The target was the UPF0102 protein GM3708_362 from Cyanobacteriota.

Target sequence: MENIGHLGEKVIAQWLIRKGYDILYFRWRCRWGEIDLIAKDNKSDILIFIEVKTRKIRNWDSDGIFAINDTKQEKLLLTAETFLSENSSFSNLNCRFDIALLNYYKKSSFNQEETTFIINDKNISYQGYQFCIIDYIENAFN

Starting minibinder sequence: NLDAQIAQLQRMLRFIERMFRELLADPGSGLTDREKETFDRILARLKRLIRRFKRRRRAARAAQ

The two are predicted to dock like this:
Amino acid sequence: MENIGHLGEKVIAQWLIRKGYDILYFRWRCRWGEIDLIAKDNKSDILIFIEVKTRKIRNWDSDGIFAINDTKQEKLLLTAETFLSENSSFSNLNCRFDIALLNYYKKSSFNQEETTFIINDKNISYQGYQFCIIDYIENAFN
Amino acid sequence: NLDAQIAQLQRMLRFIERMFRELLADPGSGLTDREKETFDRILARLKRLIRRFKRRRRAARAAQ
Repeated sequence: MENIGHLGEKVIAQWLIRKGYDILYFRWRCRWGEIDLIAKDNKSDILIFIEVKTRKIRNWDSDGIFAINDTKQEKLLLTAETFLSENSSFSNLNCRFDIALLNYYKKSSFNQEETTFIINDKNISYQGYQFCIIDYIENAFN
Repeated sequence: NLDAQIAQLQRMLRFIERMFRELLADPGSGLTDREKETFDRILARLKRLIRRFKRRRRAARAAQ
């Protein structure tokens, strides 16, 4: 079973697919950092870099978004610029950074199909966990 | 609005220029030739964006 952070990224990816996005990369990495998800909105032709924050339901504090300090933000921005320099087909697109905030709890031990997403708006069941998208912040670094 | 966007791009340019300069000055950084080319491309892209936004701001001010 994957760790909970990886599951949270897959949950957000599936939720974005339902909104009409293409998921291009998971965990794109260079020397300077790592980006959790890279997606493209096909309607607006915008490239989107997503940071996914996944917390257990009782561990979420009021300042979850503030886990991205100035130093982390700078490294994420440099990592995204590195991606654009290495992928010229995307370099002319408008870009933005988004933050997805999730909480989760483990469901009962009742057996279910492990690979199935069950999506009701911002409530997603996956791999024996119940996830809730607490917030999705577009242009979080503006 | 354009003023804020230009300021943000200028801050990012200064950050990346500073980081590149520090890596070049540090023999232990291990900065490769490919990485130097990548920094050059990033800096060139940011400079082009800043010029484009400044042209848009100048045009918007002239239309007033």

All structures and binding effects described here were predicted by computation, and none was measured.

The first variant carried Q8S, in the binder's first helix, where Q8 hydrogen-bonded to target N142 and to the backbone of target F141. Predicted binding went down, and the starting design remained the reference, the best design so far. The variant could not be placed reliably on the target. Serine is polar but shorter than glutamine, and it probably could not reach the same partners.

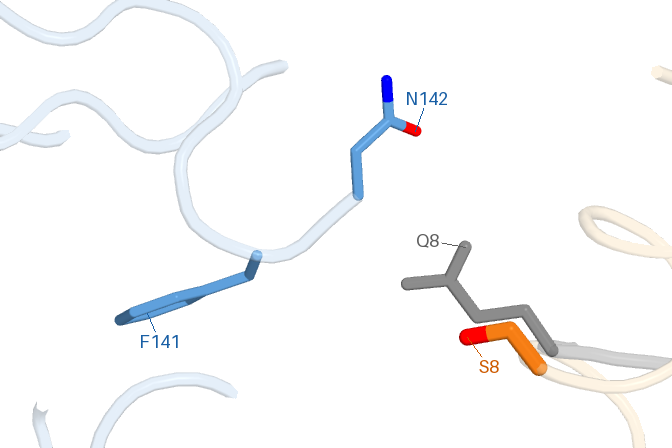
The binder's Q8S mutation beside target F141 and N142, with the old side chain in gray, the new one in orange and target residues in blue. The close-ups each come from a single predicted structure, whose polar contacts are dashed; a bond that most other predictions lack is treated as absent in the text.

In the binder's second helix, I42K replaced an isoleucine that rested against target E81. The I42K variant probably bound less strongly than the reference. No dependable model of the complex emerged. A lysine might seem a natural partner for glutamate, but the stem of a glutamate also offers a nonpolar surface, which isoleucine may have suited better.

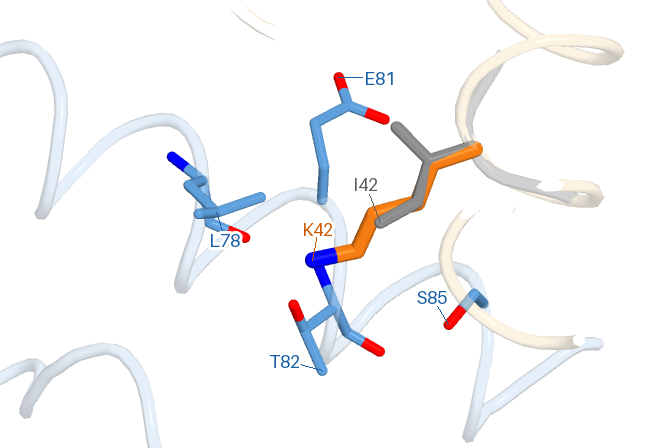
I42K overlaid on the earlier design's pose, with target L78, E81, T82 and S85.

F53D exchanged an aromatic residue for an acidic one late in the second helix, where F53 had no consistent contact with the target. Predicted affinity after F53D was greatly improved, and this variant became the reference. D53 had no consistent contact either, but the interface shifted. Binder F39 now lay against target L78, binder R48 hydrogen-bonded to target N92, and binder R52 bonded to that residue's backbone. Binder Q8 lost its bond to target F141, and binder M19 left target W32 and L78. The effect was presumably indirect: an aspartate among many arginines may have steadied the helix or altered how it sat.

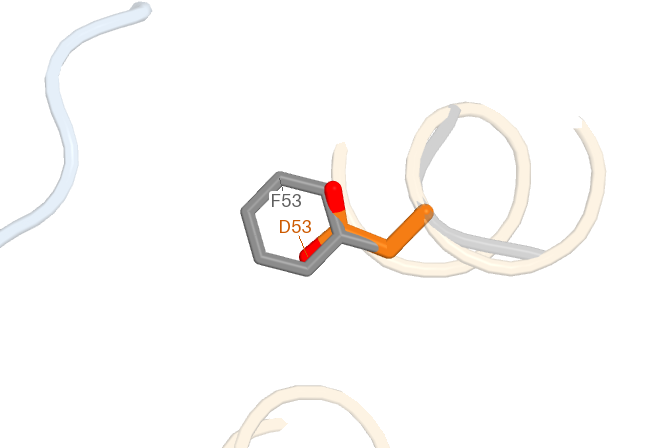
F53D with the old binder overlaid on the new pose and no target residue near enough to draw.

With F53D carried forward, F15P placed a proline in the first helix, where the phenylalanine had leaned on target E74. Computed affinity showed a steep decline from the reference. The binding geometry was left uncertain. Proline lacks the amide hydrogen that helical bonding requires, so it probably distorted the helix as well as removing the ring's contact.

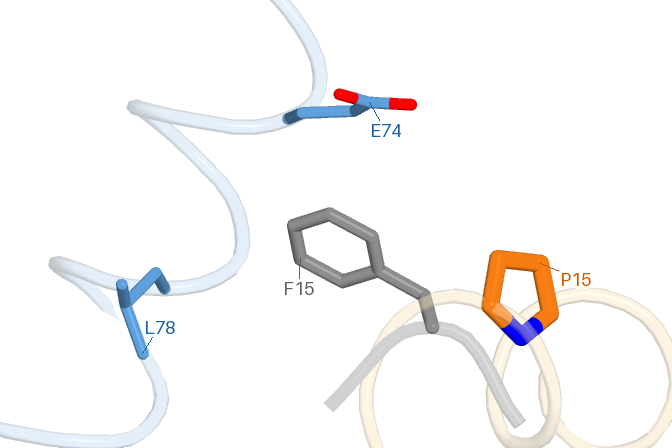
F15P overlaid on the earlier design's pose, with target E74 and L78.

I42N put a small amide in place of the isoleucine lying against target E81. The complex formed with the I42N binder was predicted to be much looser than with the reference. Its contacts could not be assigned with confidence. Since charged and neutral polar replacements both fared poorly, binder position 42 appeared to need a hydrophobic side chain.

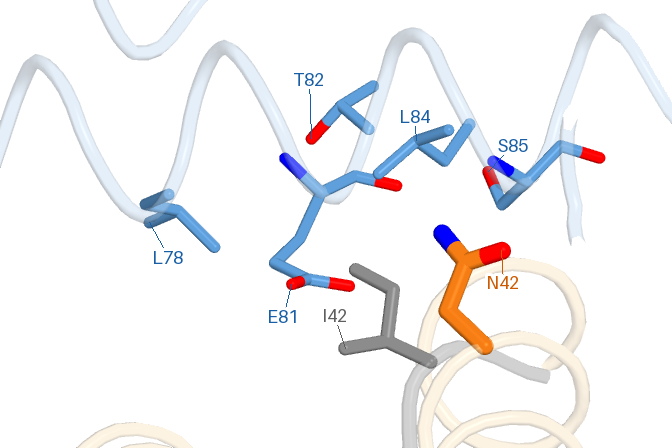
I42N overlaid on the earlier design's pose, with target L78, E81, T82, L84 and S85.

R41K swapped one basic residue for another in the second helix, where R41 only grazed target S85. Predicted binding stayed put, and the reference was kept. Lysine brushed S85 in the same way, which suggested that arginine's particular shape mattered little here.

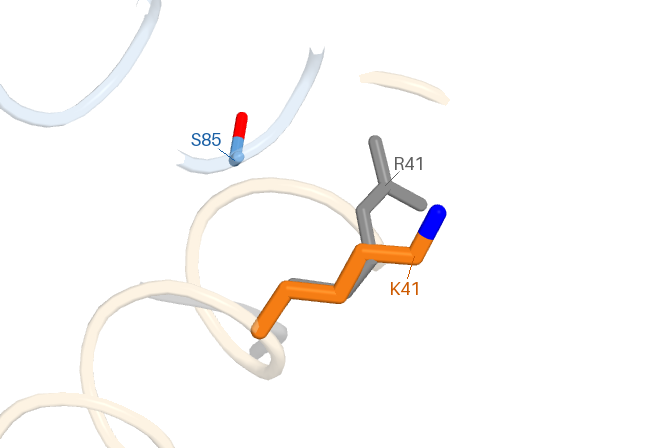
R41K beside target S85.

R41L replaced the same arginine, with its faint touch on target S85, by a hydrophobic residue. The R41L variant was expected to bind less strongly than the reference. Leucine also just reached S85, so the contacts did not explain the drop. Losing a charged, water-friendly group at the edge of the interface may have been responsible.

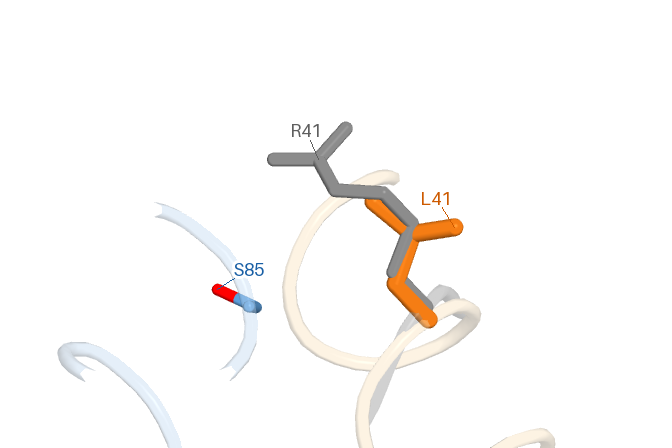
R41L beside target S85.

Further along the second helix, R48N shortened a side chain that hydrogen-bonded to N92 in a target loop. Modelled affinity after R48N was sharply reduced. N48 made no lasting contact, and binder M12 lost a contact it had made with target E81. Asparagine can donate hydrogen bonds, but it was probably too short to span the gap.

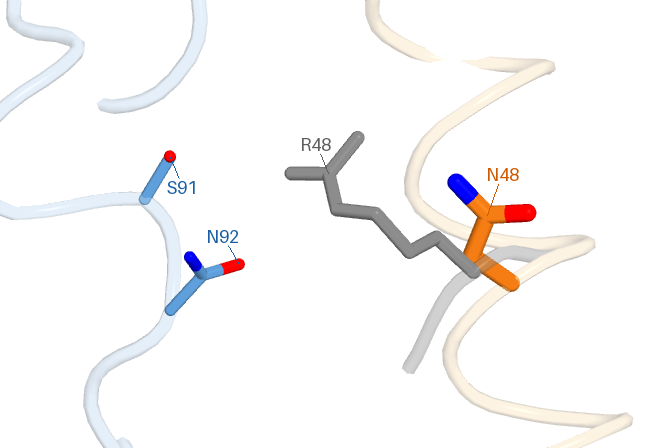
R48N near target S91 and N92.

E35D removed one methylene group near the start of the second helix, where E35 lay against target R31 and formed a salt bridge with it. The affinity prediction was a large decline from the reference. D35 kept both interactions and also touched target W32, while binder Q5 and F15 gained contacts with target N94 and L77, respectively. However, the backbone of binder G30 lost its hydrogen bond to target R31, and binder M12 parted from target E81. The shorter acid may have preserved its salt bridge only by pulling the neighboring binder loop out of position.

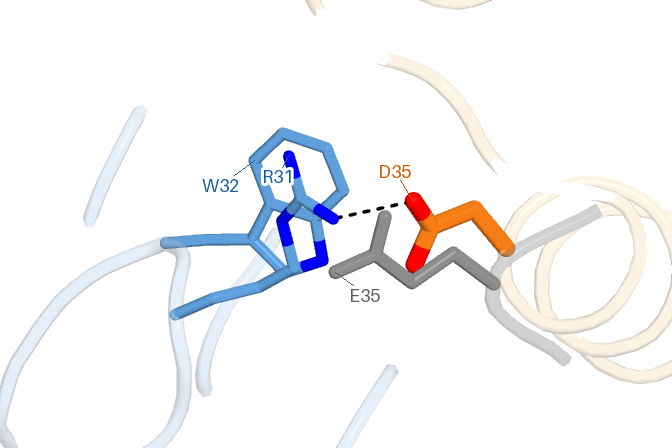
E35D with target R31 and W32.

R41A trimmed the arginine that skimmed target S85 down to a methyl group. In the prediction, the resulting complex was looser than the reference complex. Alanine retained the marginal contact, so the contacts again offered no explanation. With lysine tolerated and both leucine and alanine disfavored, positive charge was the likeliest useful feature of binder position 41.

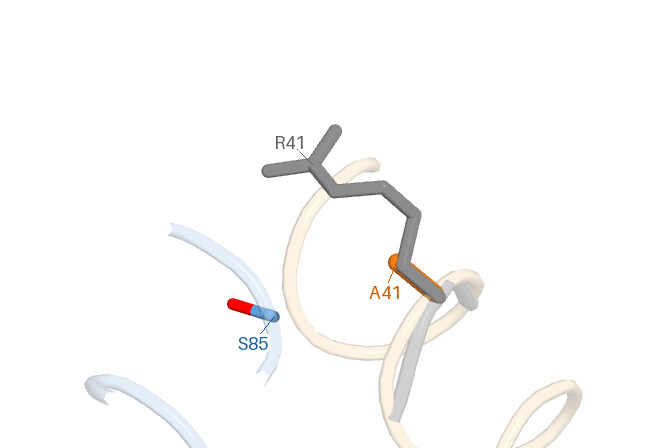
R41A beside target S85.

R52L altered a second-helix arginine that hydrogen-bonded to target N94 and to the backbone of target N92. Predicted binding went down steeply. The model settled on no trustworthy arrangement of the two proteins. A leucine side chain cannot form hydrogen bonds, so the mutation probably released this end of the helix from the target loop.

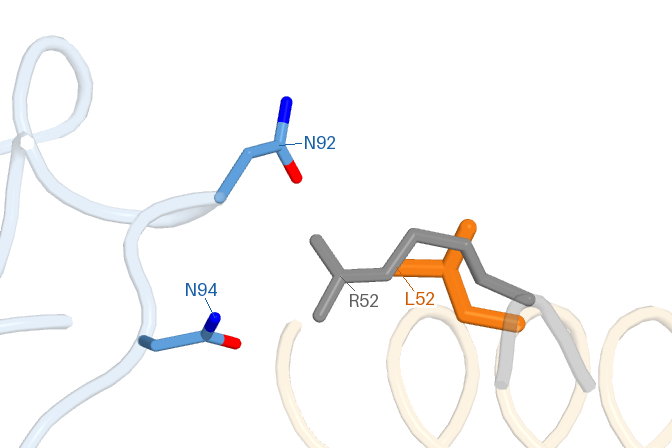
R52L overlaid on the earlier design's pose, with target N92 and N94.

R52V put a smaller, branched residue in place of that same link to target N92 and N94. The R52V variant was predicted to bind far less strongly than the reference. V52 had no stable target partner. Binder M19 regained its contacts with target W32 and L78, but binder G30 lost its backbone bond to target R31. Both results at position 52 pointed to a need for a long hydrogen-bond donor.

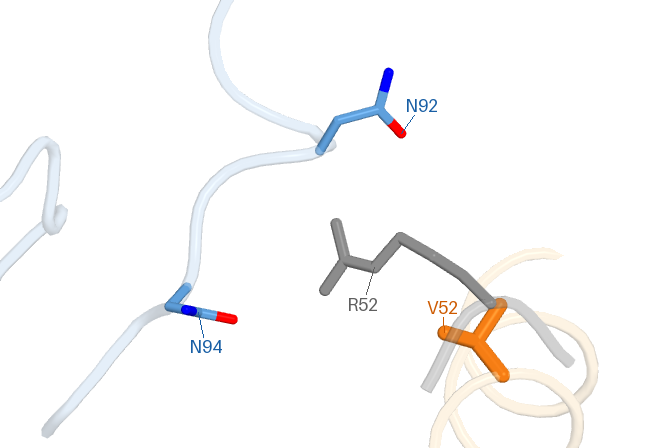
R52V near target N92 and N94.

R45N changed the middle of the second helix, where R45 formed a salt bridge with target E81, lay against target L84 and hydrogen-bonded to the backbone of target S91. Computed affinity after R45N was greatly reduced. The new contacts could not be established. Being short and neutral, asparagine could not supply the salt bridge and was unlikely to reach the other partners.

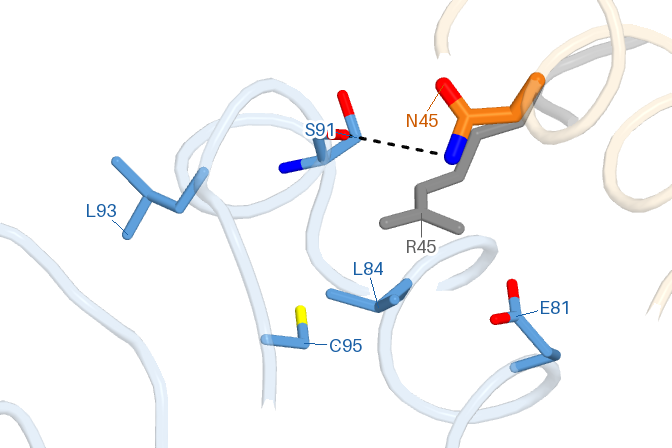
R45N with target E81, L84, S91, L93 and C95.

R45V substituted a compact hydrophobic residue for the arginine that joined target E81, L84 and S91. The calculation indicated a marked decline in affinity from the reference. Here too, no reliable placement was found. Neither a small polar nor a small nonpolar residue had sufficed, probably because the site used arginine's length, charge and hydrogen bonding together.

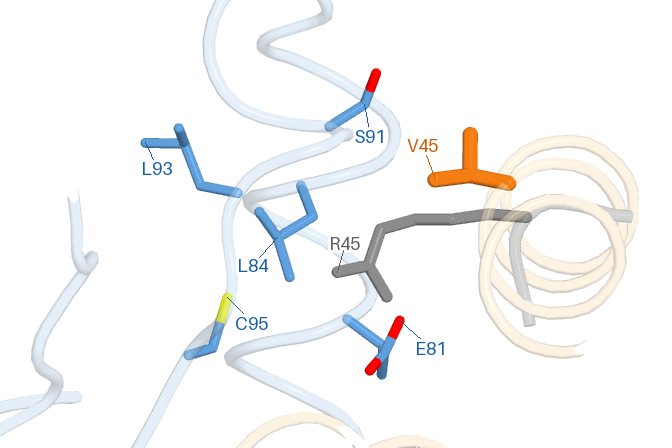
R45V overlaid on the earlier design's pose, with target E81, L84, S91, L93 and C95.

In the first helix, M12N replaced a methionine that touched target L77 and E81 with a shorter, polar residue. The complex bearing M12N was predicted to be much tighter, and this variant became the reference. N12 stayed against L77 but no longer touched E81, and binder F15 gained a contact with L77. The smaller residue may have let the helix settle more favorably. The contacts alone did not account for the gain, however, since those same shifts had also accompanied E35D.

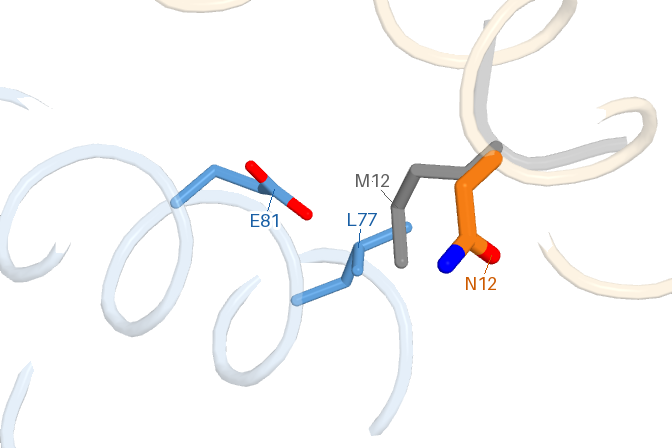
M12N with target L77 and E81.

On the background of F53D and M12N, Q8P replaced a first-helix glutamine that by now only brushed target N142. Modelled binding fell sharply. The variant had no well-defined position on the target. With so little direct contact to lose, disruption of the helix by proline was the likely cause.

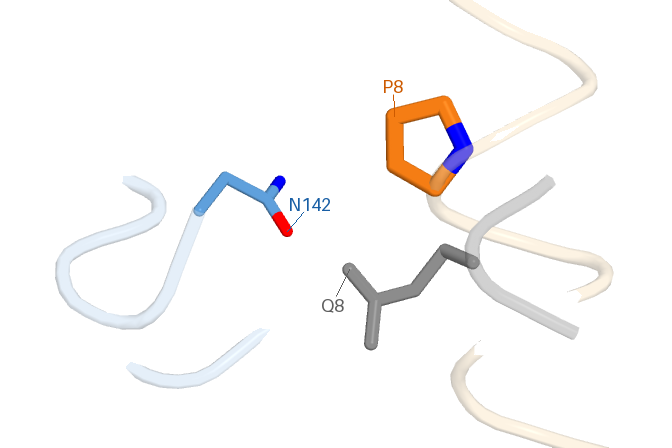
Q8P overlaid on the earlier design's pose, with target N142.

L46K introduced a positive charge in the second helix, where the leucine sat against target E81. The L46K variant was expected to bind much less strongly than the reference. K46 nevertheless kept the contact and added a salt bridge to E81. That ion pair may not have repaid the cost of drawing a charge out of water and giving up leucine's hydrophobic packing, particularly with binder R45 already next to the same glutamate.

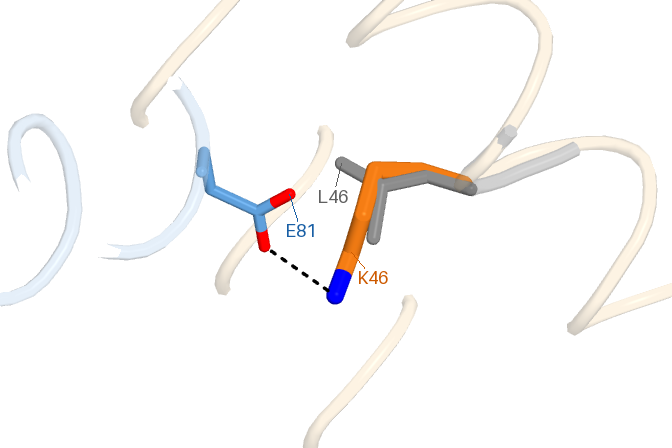
L46K beside target E81.

Near the end of the first helix, L23M replaced a leucine that rested on target W32. Predicted affinity after L23M was essentially unchanged, and the mutation was not carried forward. Methionine also lay against W32, suggesting that either hydrophobic side chain could cover the tryptophan ring.

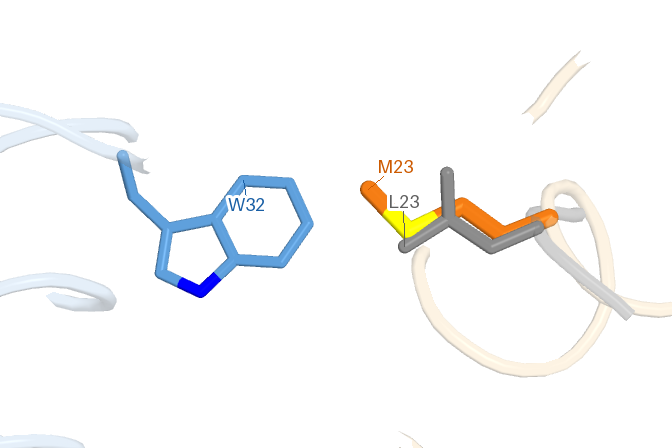
L23M beside target W32.

The best design overall combined F53D and M12N, and it was predicted to bind far better than the starting design.

Final sequence: NLDAQIAQLQRNLRFIERMFRELLADPGSGLTDREKETFDRILARLKRLIRRDKRRRRAARAAQ

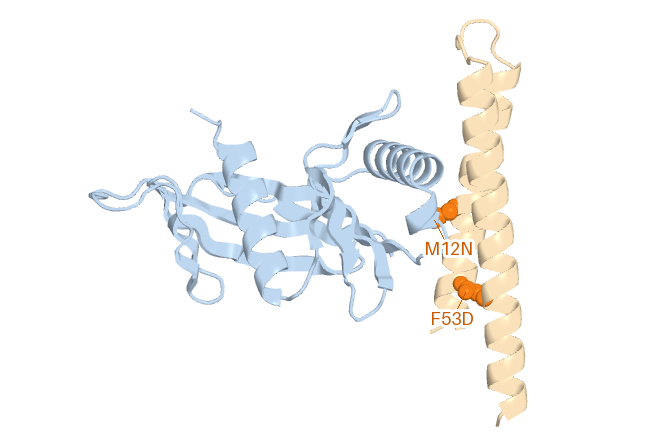
The whole final complex, with the target in pale blue, the binder in pale orange and the side chains changed by M12N and F53D as orange spheres.

Taken together, the predictions favored a binder with long, basic side chains along its second helix. Binder R45 paired with target E81 and bonded to the backbone of target S91 and L93, binder R48 engaged target N92, and binder R52 engaged both N92 and N94. Binder position 35 did better with glutamate than with aspartate opposite target R31, which also bonded to the backbone of binder S29. At the edge of the interface, position 41 accepted either arginine or lysine.

Hydrophobic side chains were preferred at binder positions 42 and 46, even though they faced the acidic target E81. In the final model, binder L23, L31 and F39 covered target W32, and methionine served about as well at position 23. Binder F15 and I16 met the target helix bearing E74, L77 and L78. Asparagine was favored over methionine at binder position 12, glutamine over serine at position 8, and aspartate over phenylalanine at position 53, away from direct contact.

The predictions argued against proline in the first helix, against shortening the charged residues at binder positions 35, 45, 48 and 52, and against nonpolar residues at position 41. They also disfavored trading the hydrophobic packing of positions 42 and 46 for polar or charged groups, even when the exchange produced a new salt bridge.